# Fitting a nanobody to a Pseudomonas phage tail assembly chaperone-like protein

How can a binder cover nonpolar surface without stranding the polar groups beside it? This site on a Pseudomonas phage tail assembly chaperone-like domain-containing protein poses that problem, mixing aromatic and aliphatic side chains with amides, charges and exposed backbone.

Target sequence: MSYVQRDENGRIFGLYANRQEGFAEEWLDADDPELIAFGGEQLAVTERAWRDTALAAVVWLRDRHRDQQDLGGSTTLTAEQFQELLLYMQALRDWPQSEQFPEAEHRPVAPPWIAEQHP

Starting nanobody: QVQLVESGGGSVQAGGSLRLSCAASGYTGSINAMAWFRQAPGKGDERVAVINILLGRTNYADSVKGRFTISQDNAKNTVYLQMNSLKPEDTALYYCASFEFRGGLFEITNWGQGTQVTVSS

Backbone model:
């Protein structure tokens, strides 16, 4: 149950707990089909945006590793770490097809060592 | 932590145009919507324009429909307010806010400091 804001085509695009004077004054019950449909739509696009951001944040690690391999020297990531990275990136790509999607608590989890890496 | 910085305010004659920018920095991937507000002297805050960044849907206050346009450049994490046909009553401090979709609801999570717009007769 929420106060809703609609666009010029009458579609819901904002949901608020409290009345928003002048732009979100229409109240809908939590079981309203339109509210349920919008909530699902908004959650799905949120999770896709999160996934795109998470994937983009780690592409430089793959690129660095491949460049280091091509140069024939040592690599900053171990072979095991690189495999973990690729598995994580694939899990991110597959997130929207997961049965758990779009439940944020079931997002793919980054290997912990990624947080220690700096471009 | 999201930080919002407005720019583009100034003084203009009635009938003129200005374009405001609101640049977001930090963890901007959590932003679901952005809005422009204004506060004129002696008046309460008015929500001027809103954009649902992920769905691309927009809404405007009746007082600015047809004159103002909100838009976004996601590559720069920036939203804009194009203000045309300005009137003296548009004089206000304009500021932006960001929203996150939390617990099934949009909640304001950050505010900008604002940029002054003054429209002379």
């Amino acid at each position: 149950m929420s106060y809703v804001q609609r666009d010029e085509n009458g579609r819901i695009f904002g949901l608020y707990a409290n009345r928003q004077e002048g732009f979100a004054e229409e109240w809908l019950d939590a079981d309203d089909p339109e509210l349920i449909a919008f909530g699902g739509e908004q959650l799905a696009v949120t999770e896709r945006a999160w996934r795109d951001t998470a994937l983009a944040a780690v592409v430089w690690l793959r690129d660095r590793h491949r460049d280091q391999q091509d140069l024939g020297g040592s690599t900053t990531l171990t072979a095991e770490q690189f495999q973990e990275l690729l598995l994580y990136m694939q899990a991110l790509r597959d997130w929207p097809q997961s049965e758990q999607f779009p439940e944020a608590e079931h997002r793919p989890v980054a290997p912990p060592w990624i947080a220690e890496q700096h471009p | 932590q999201v930080q919002l910085v407005e720019s583009g305010g100034g003084s203009v004659q009635a009938g003129g145009s200005l374009r405001l920018s609101c640049a977001a920095s930090g963890y901007t991937g959590s932003i679901n919507a952005m809005a422009w507000f204004r506060q004129a002297p002696g008046k309460g805050d008015e929500r001027v324009a809103v954009i649902n960044i992920l769905l691309g849907r927009t809404n405007y206050a009746d007082s600015v429909k047809g004159r103002f346009t909100i838009s976004q450049d996601n590559a720069k994490n920036t939203v804009y307010l194009q203000m045309n046909s300005l009137k003296p009553e548009d004089t206000a401090l304009y500021y932006c806010a960001s929203f996150e979709f939390r617990g099934g609801l949009f909640e304001i999570t950050n505010w900008g400091q604002g940029t002054q717009v003054t429209v002379s007769s």

All structures and binding effects here come from computational prediction rather than measurement. Numbering is sequential along each chain, without an antibody scheme. Each trial makes replacements in the parent, the best nanobody so far.

## CDR3 and CDR2 along the target strand

What happens to binding in the F106L variant?

Result: It is predicted to go down. In CDR3, Phe106 lies against target Gly14, Tyr16, Phe38 and Gln42, and its backbone hydrogen-bonds to that of target Leu15. Leucine probably fills this space between strand and helix less fully, though the variant has no reliable model.

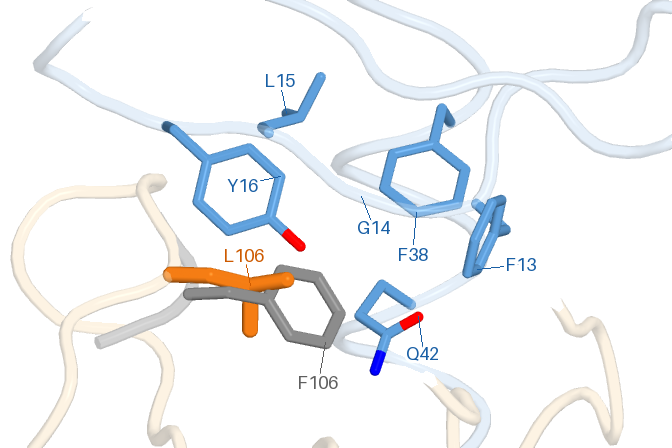
F106L near target Gly14, Tyr16 and Phe38, with the old side chain gray, the new one orange and target residues blue. Here and below, any dashes link polar atoms that lie close in one sampled model; the description keeps to bonds found in a majority of the models.

Say we put L55F/N59F into the binder. Gain, loss, or no real change?

Result: A predicted loss. In CDR2, Leu55 touches target Phe38, Glu41 and Val45, while Asn59 hydrogen-bonds to target Gln5 and the Arg6 backbone. The rings add bulk and remove a hydrogen-bonding amide, and either change could be responsible.

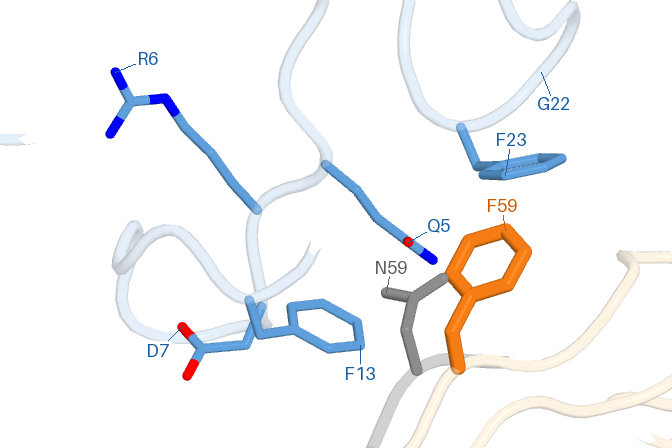
N59F beside target Gln5, Arg6 and Phe13.

Is L105G likely to make the binder more or less sticky?

Result: Less sticky, as modelled. Leu105 in CDR3 covers target Leu15, Tyr16 and Ala17. Glycine offers no side chain to bury against them and may also loosen the loop.

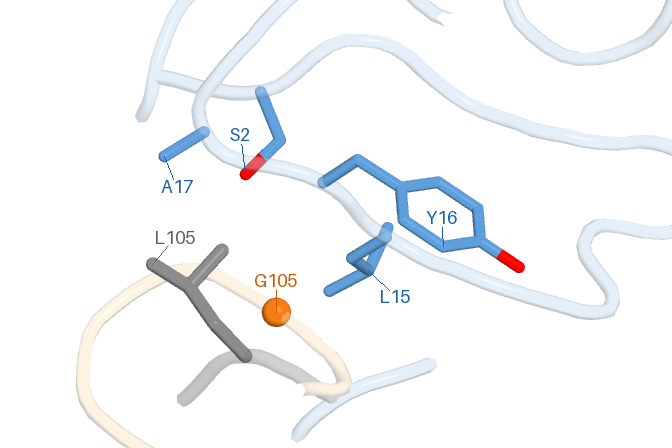
L105G beside target Leu15, Tyr16 and Ala17.

## CDR1 and the polar contacts of CDR2

Is N32L/R57M/N59I/L105R expected to enhance or reduce affinity?

Result: It is expected to reduce it. In CDR1, Asn32 hydrogen-bonds to target Gln42 and Thr46; in CDR2, Arg57 forms a salt bridge with target Glu41. These two and binder Asn59 become nonpolar, while the nonpolar Leu105 becomes charged. No dependable structure shows which change matters.

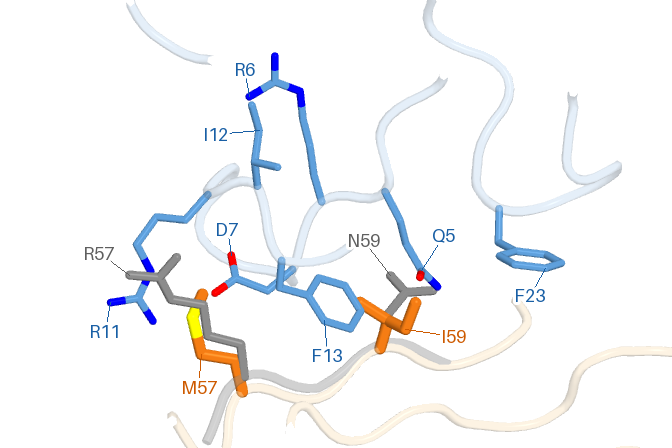
R57M/N59I, laid onto the parent's pose, near target Gln5, Arg11 and Phe13.

Is the N32Y/L55W variant expected to bind better or less well than the parent?

Result: Weaker binding is predicted. Binder Asn32 and Leu55 both face the target helix bearing Gln42 and Val45. Large rings may crowd it, although their effects cannot be separated.

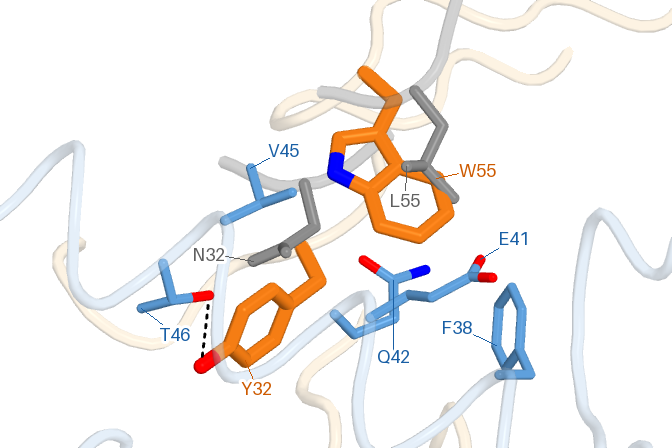
N32Y/L55W near target Glu41, Gln42, Val45 and Thr46.

Is the effect of N32I/V50E/R57K/F99Y on affinity positive, negative, or null?

Result: Strongly positive in the prediction, and this becomes the parent. In CDR2, Glu50 keeps valine's contact with target Phe13 and adds a hydrogen bond to target Gln5, plausibly suiting this boundary between nonpolar and polar surface. Binder Ile32 trades hydrogen bonds for packing against target Thr46, and Tyr99 in CDR3 still meets target Tyr16. Of arginine's partners, binder Lys57 retains only target Phe13, giving up the salt bridge but escaping the like charge of target Arg11.

Elsewhere, binder Asn59 gains contact with target Asp7, while binder Asn52 and Leu55 part from target Phe13 and Phe38, respectively. The credit belongs to the four replacements together.

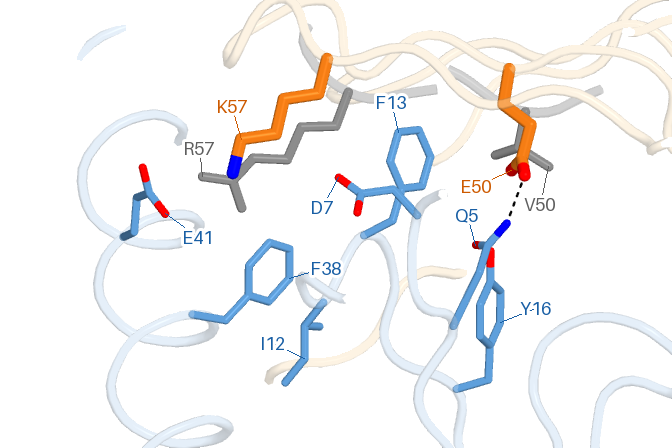
V50E/R57K near target Gln5, Phe13 and Glu41.

## The loops facing the target helix

What happens to binding in the L54W/N59H/F101L/G104R variant?

Result: It is predicted to fall sharply. In CDR2, Leu54 rests on target Val45, Thr46 and Ala49; in CDR3, Phe101 rests on target Gln42 and Leu43. Enlarging one and shrinking the other may spoil the fit. Histidine also alters a contact with target Asp7 and Phe13, and arginine adds bulk and charge where glycine grazes target Leu15.

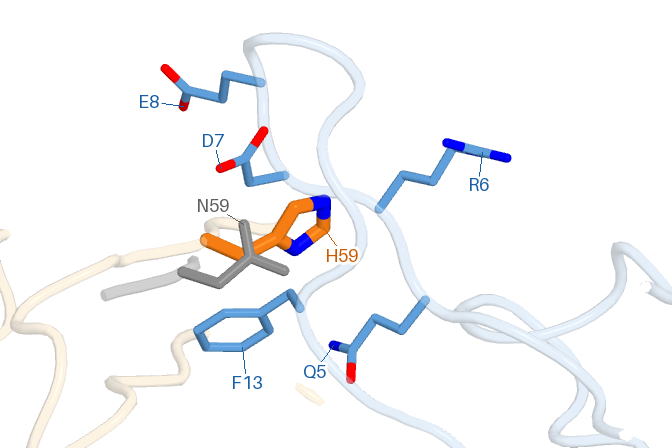
N59H near target Gln5, Asp7 and Phe13.

Say we put L55N/K57L into the binder. Gain, loss, or no real change?

Result: A large predicted loss. Binder Leu55 lies against target Glu41 and Val45, and binder Lys57 against target Phe13. Asparagine may pack poorly there, while leucine removes a positive charge near acidic target residues. Neither explanation has a trustworthy pose to confirm it.

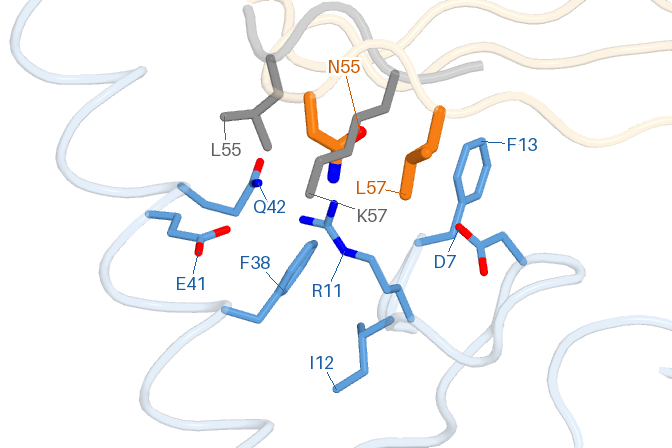
L55N/K57L near target Asp7, Phe13 and Glu41.

Is T28S/L55R/G104L/F106L likely to make the binder more or less sticky?

Result: Much less sticky, as modelled. The set includes F106L, unfavorable alone earlier, and puts a charge in place of the Leu55 that meets the target helix. Binder Thr28, in CDR1, and Gly104 make little contact, leaving their roles unclear.

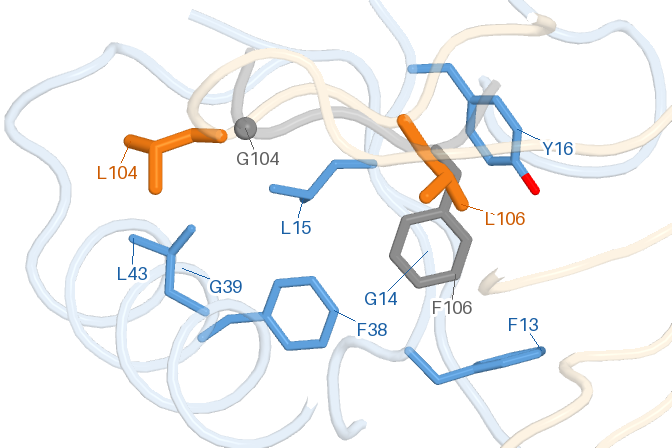
G104L/F106L near target Leu15, Tyr16 and Phe38.

## CDR3 around target Leu15 and Tyr16

Is L105F expected to enhance or reduce affinity?

Result: It is expected to enhance it, and is carried forward. Binder Phe105 keeps leucine's contacts with target Leu15, Tyr16 and Ala17 and also reaches target Ser2. Together with the glycine trial, this suggests that the patch rewards broader nonpolar coverage.

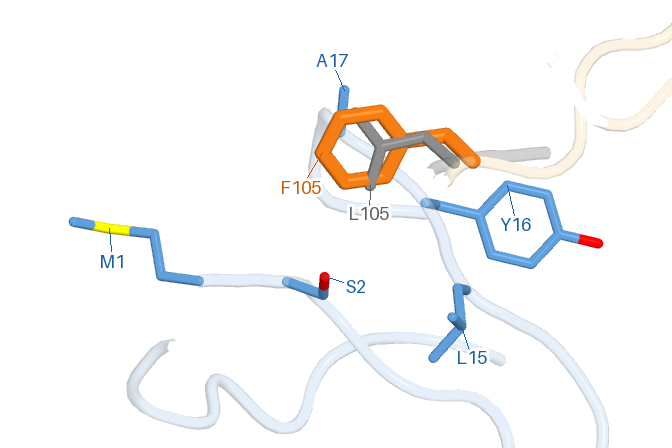
L105F beside target Ser2, Leu15, Tyr16 and Ala17.

Is the L54I/T58I/Y99R/G104Y variant expected to bind better or less well than the parent?

Result: Much weaker binding is predicted. Isoleucine branches closer to the backbone than binder Leu54 and may fit the target helix differently. Binder Thr58, Tyr99 and Gly104 only brush target Phe13, Tyr16 and Leu15, respectively, so the parent's contacts do not readily explain so large a drop.

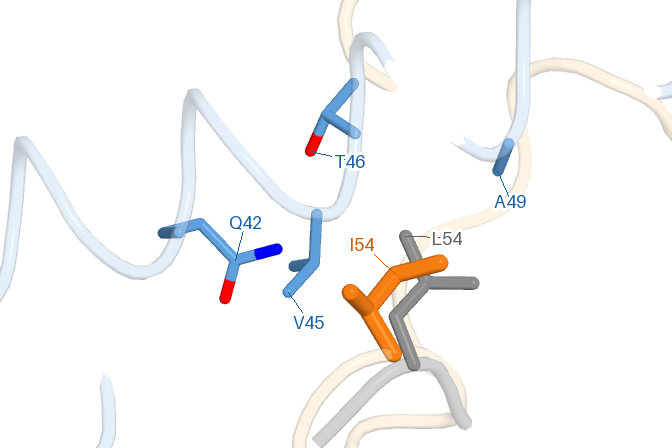
L54I, laid onto the parent's pose, near target Val45, Thr46 and Ala49.

Is the effect of F105L/F106M on affinity positive, negative, or null?

Result: Strongly negative in the prediction. F105L undoes the earlier gain, while F106M puts a flexible chain where a flat ring fits between target strand and helix. Both probably contribute.

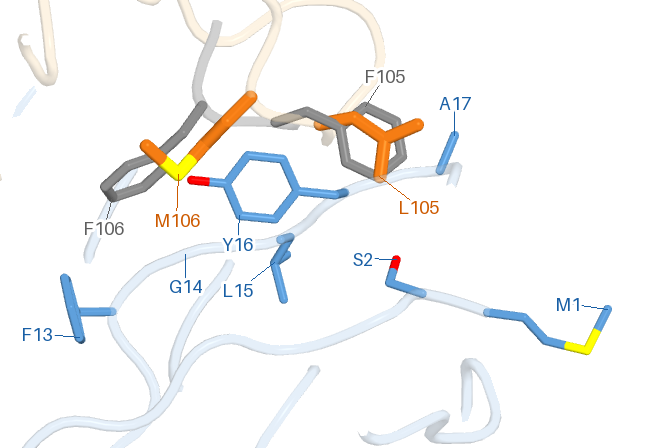
F105L/F106M near target Ser2, Gly14, Leu15 and Tyr16.

What happens to binding in the I32A/L54P/F105Y/F106L variant?

Result: It is predicted to drop a long way. The binder again loses the Phe106 ring, and proline shortens the side chain facing target Val45 and may distort CDR2. Alanine trims a marginal contact with target Gln42 and Thr46, and tyrosine adds a hydroxyl to the ring at 105. Their separate effects are unknown.

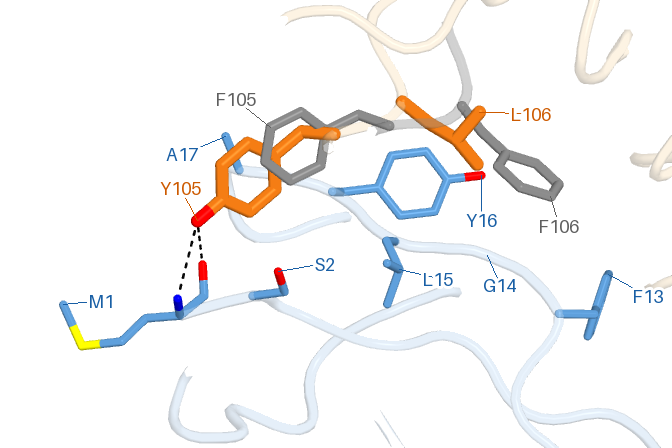
F105Y/F106L near target Leu15, Tyr16 and Ala17.

## Around target Phe13 and Gly14

Say we put A33M/K57R into the binder. Gain, loss, or no real change?

Result: A predicted gain, and both replacements join the parent. In CDR1, Met33 reaches target Phe13, whereas alanine has no consistent contact. The parent's Lys57 now pairs with target Glu41; arginine instead pairs with target Asp7 and hydrogen-bonds to the backbone of target Ile12. It stays against Phe13 but approaches the positive target Arg11. Added packing, new polar contacts or both may explain the gain.

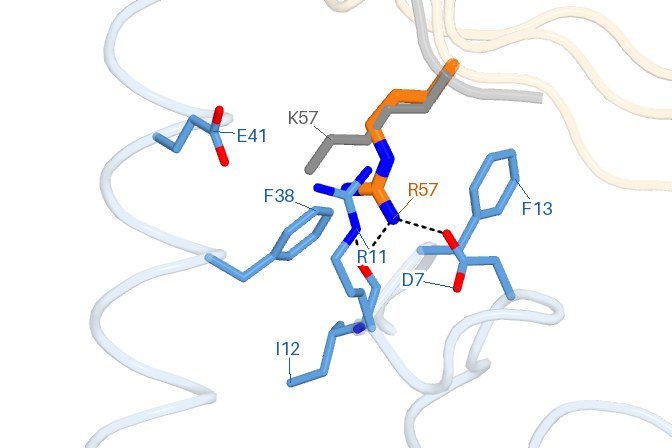
K57R among target Asp7, Arg11, Ile12, Phe13 and Glu41.

Is F106N likely to make the binder more or less sticky?

Result: Far less sticky, as modelled. Binder Asn106 still touches target Gly14 and Tyr16, keeps the backbone hydrogen bond to target Leu15 and even adds another. However, packing against target Leu15, Phe38 and Gln42 disappears. An extra hydrogen bond apparently cannot repay the loss of the ring.

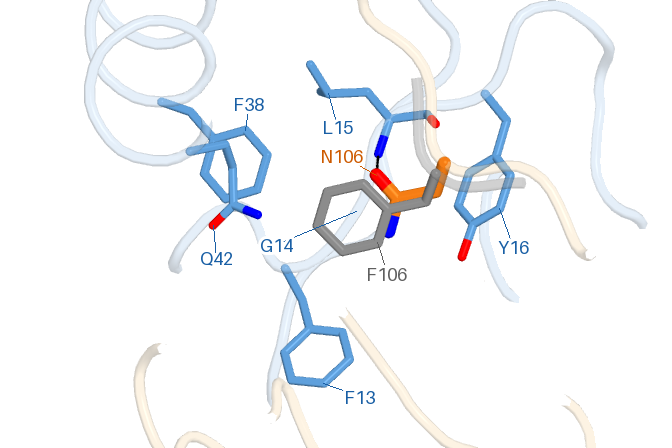
F106N among target Gly14, Leu15, Tyr16, Phe38 and Gln42.

Is M33L expected to enhance or reduce affinity?

Result: It is expected to do neither, so the parent keeps Met33. Both side chains contact target Phe13, suggesting that nonpolar reach matters more here than exact shape.

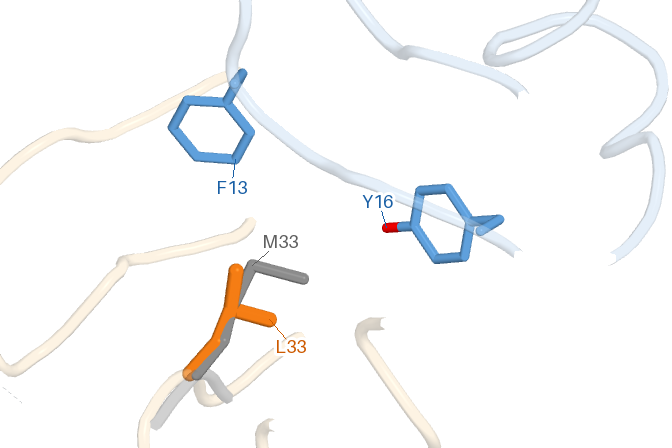
M33L beside target Phe13 and Tyr16.

## The whole interface

The best design carries N32I/A33M/V50E/F99Y/L105F, with Arg57 restored, and is predicted to bind far better than the starting nanobody.

Final sequence: QVQLVESGGGSVQAGGSLRLSCAASGYTGSIIMMAWFRQAPGKGDERVAEINILLGRTNYADSVKGRFTISQDNAKNTVYLQMNSLKPEDTALYYCASYEFRGGFFEITNWGQGTQVTVSS

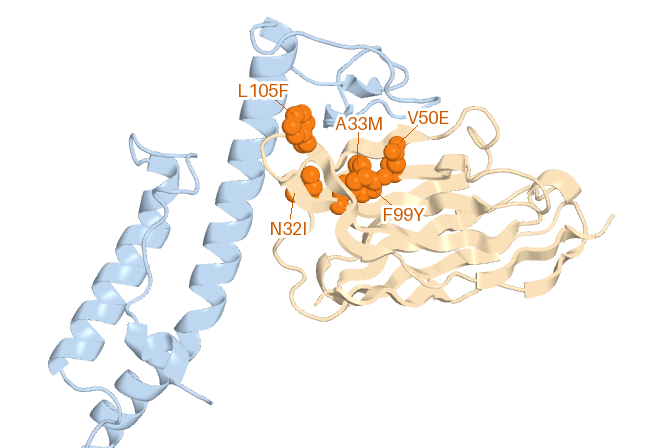
The final complex, with the target pale blue, the binder pale orange and side chains that differ from the start as orange spheres.

The predictions most clearly favor two phenylalanines in CDR3: Phe106 between the target's strand and helix, and Phe105 over target Ser2, Tyr16 and Ala17. Around target Phe13, they favor a binder with methionine or leucine at 33, Glu50 hydrogen-bonding to target Gln5, and Arg57 pairing with target Asp7, although these gains come from combined replacements.

The favored design also keeps nonpolar Leu54, Leu55 and Phe101 against the target helix, and the small, polar Asn59 beside target Asp7; these positions are tested only in combinations. The predictions argue against giving up either ring at 105 and 106 and, more tentatively, against bulkier or more polar replacements for the leucines facing the helix.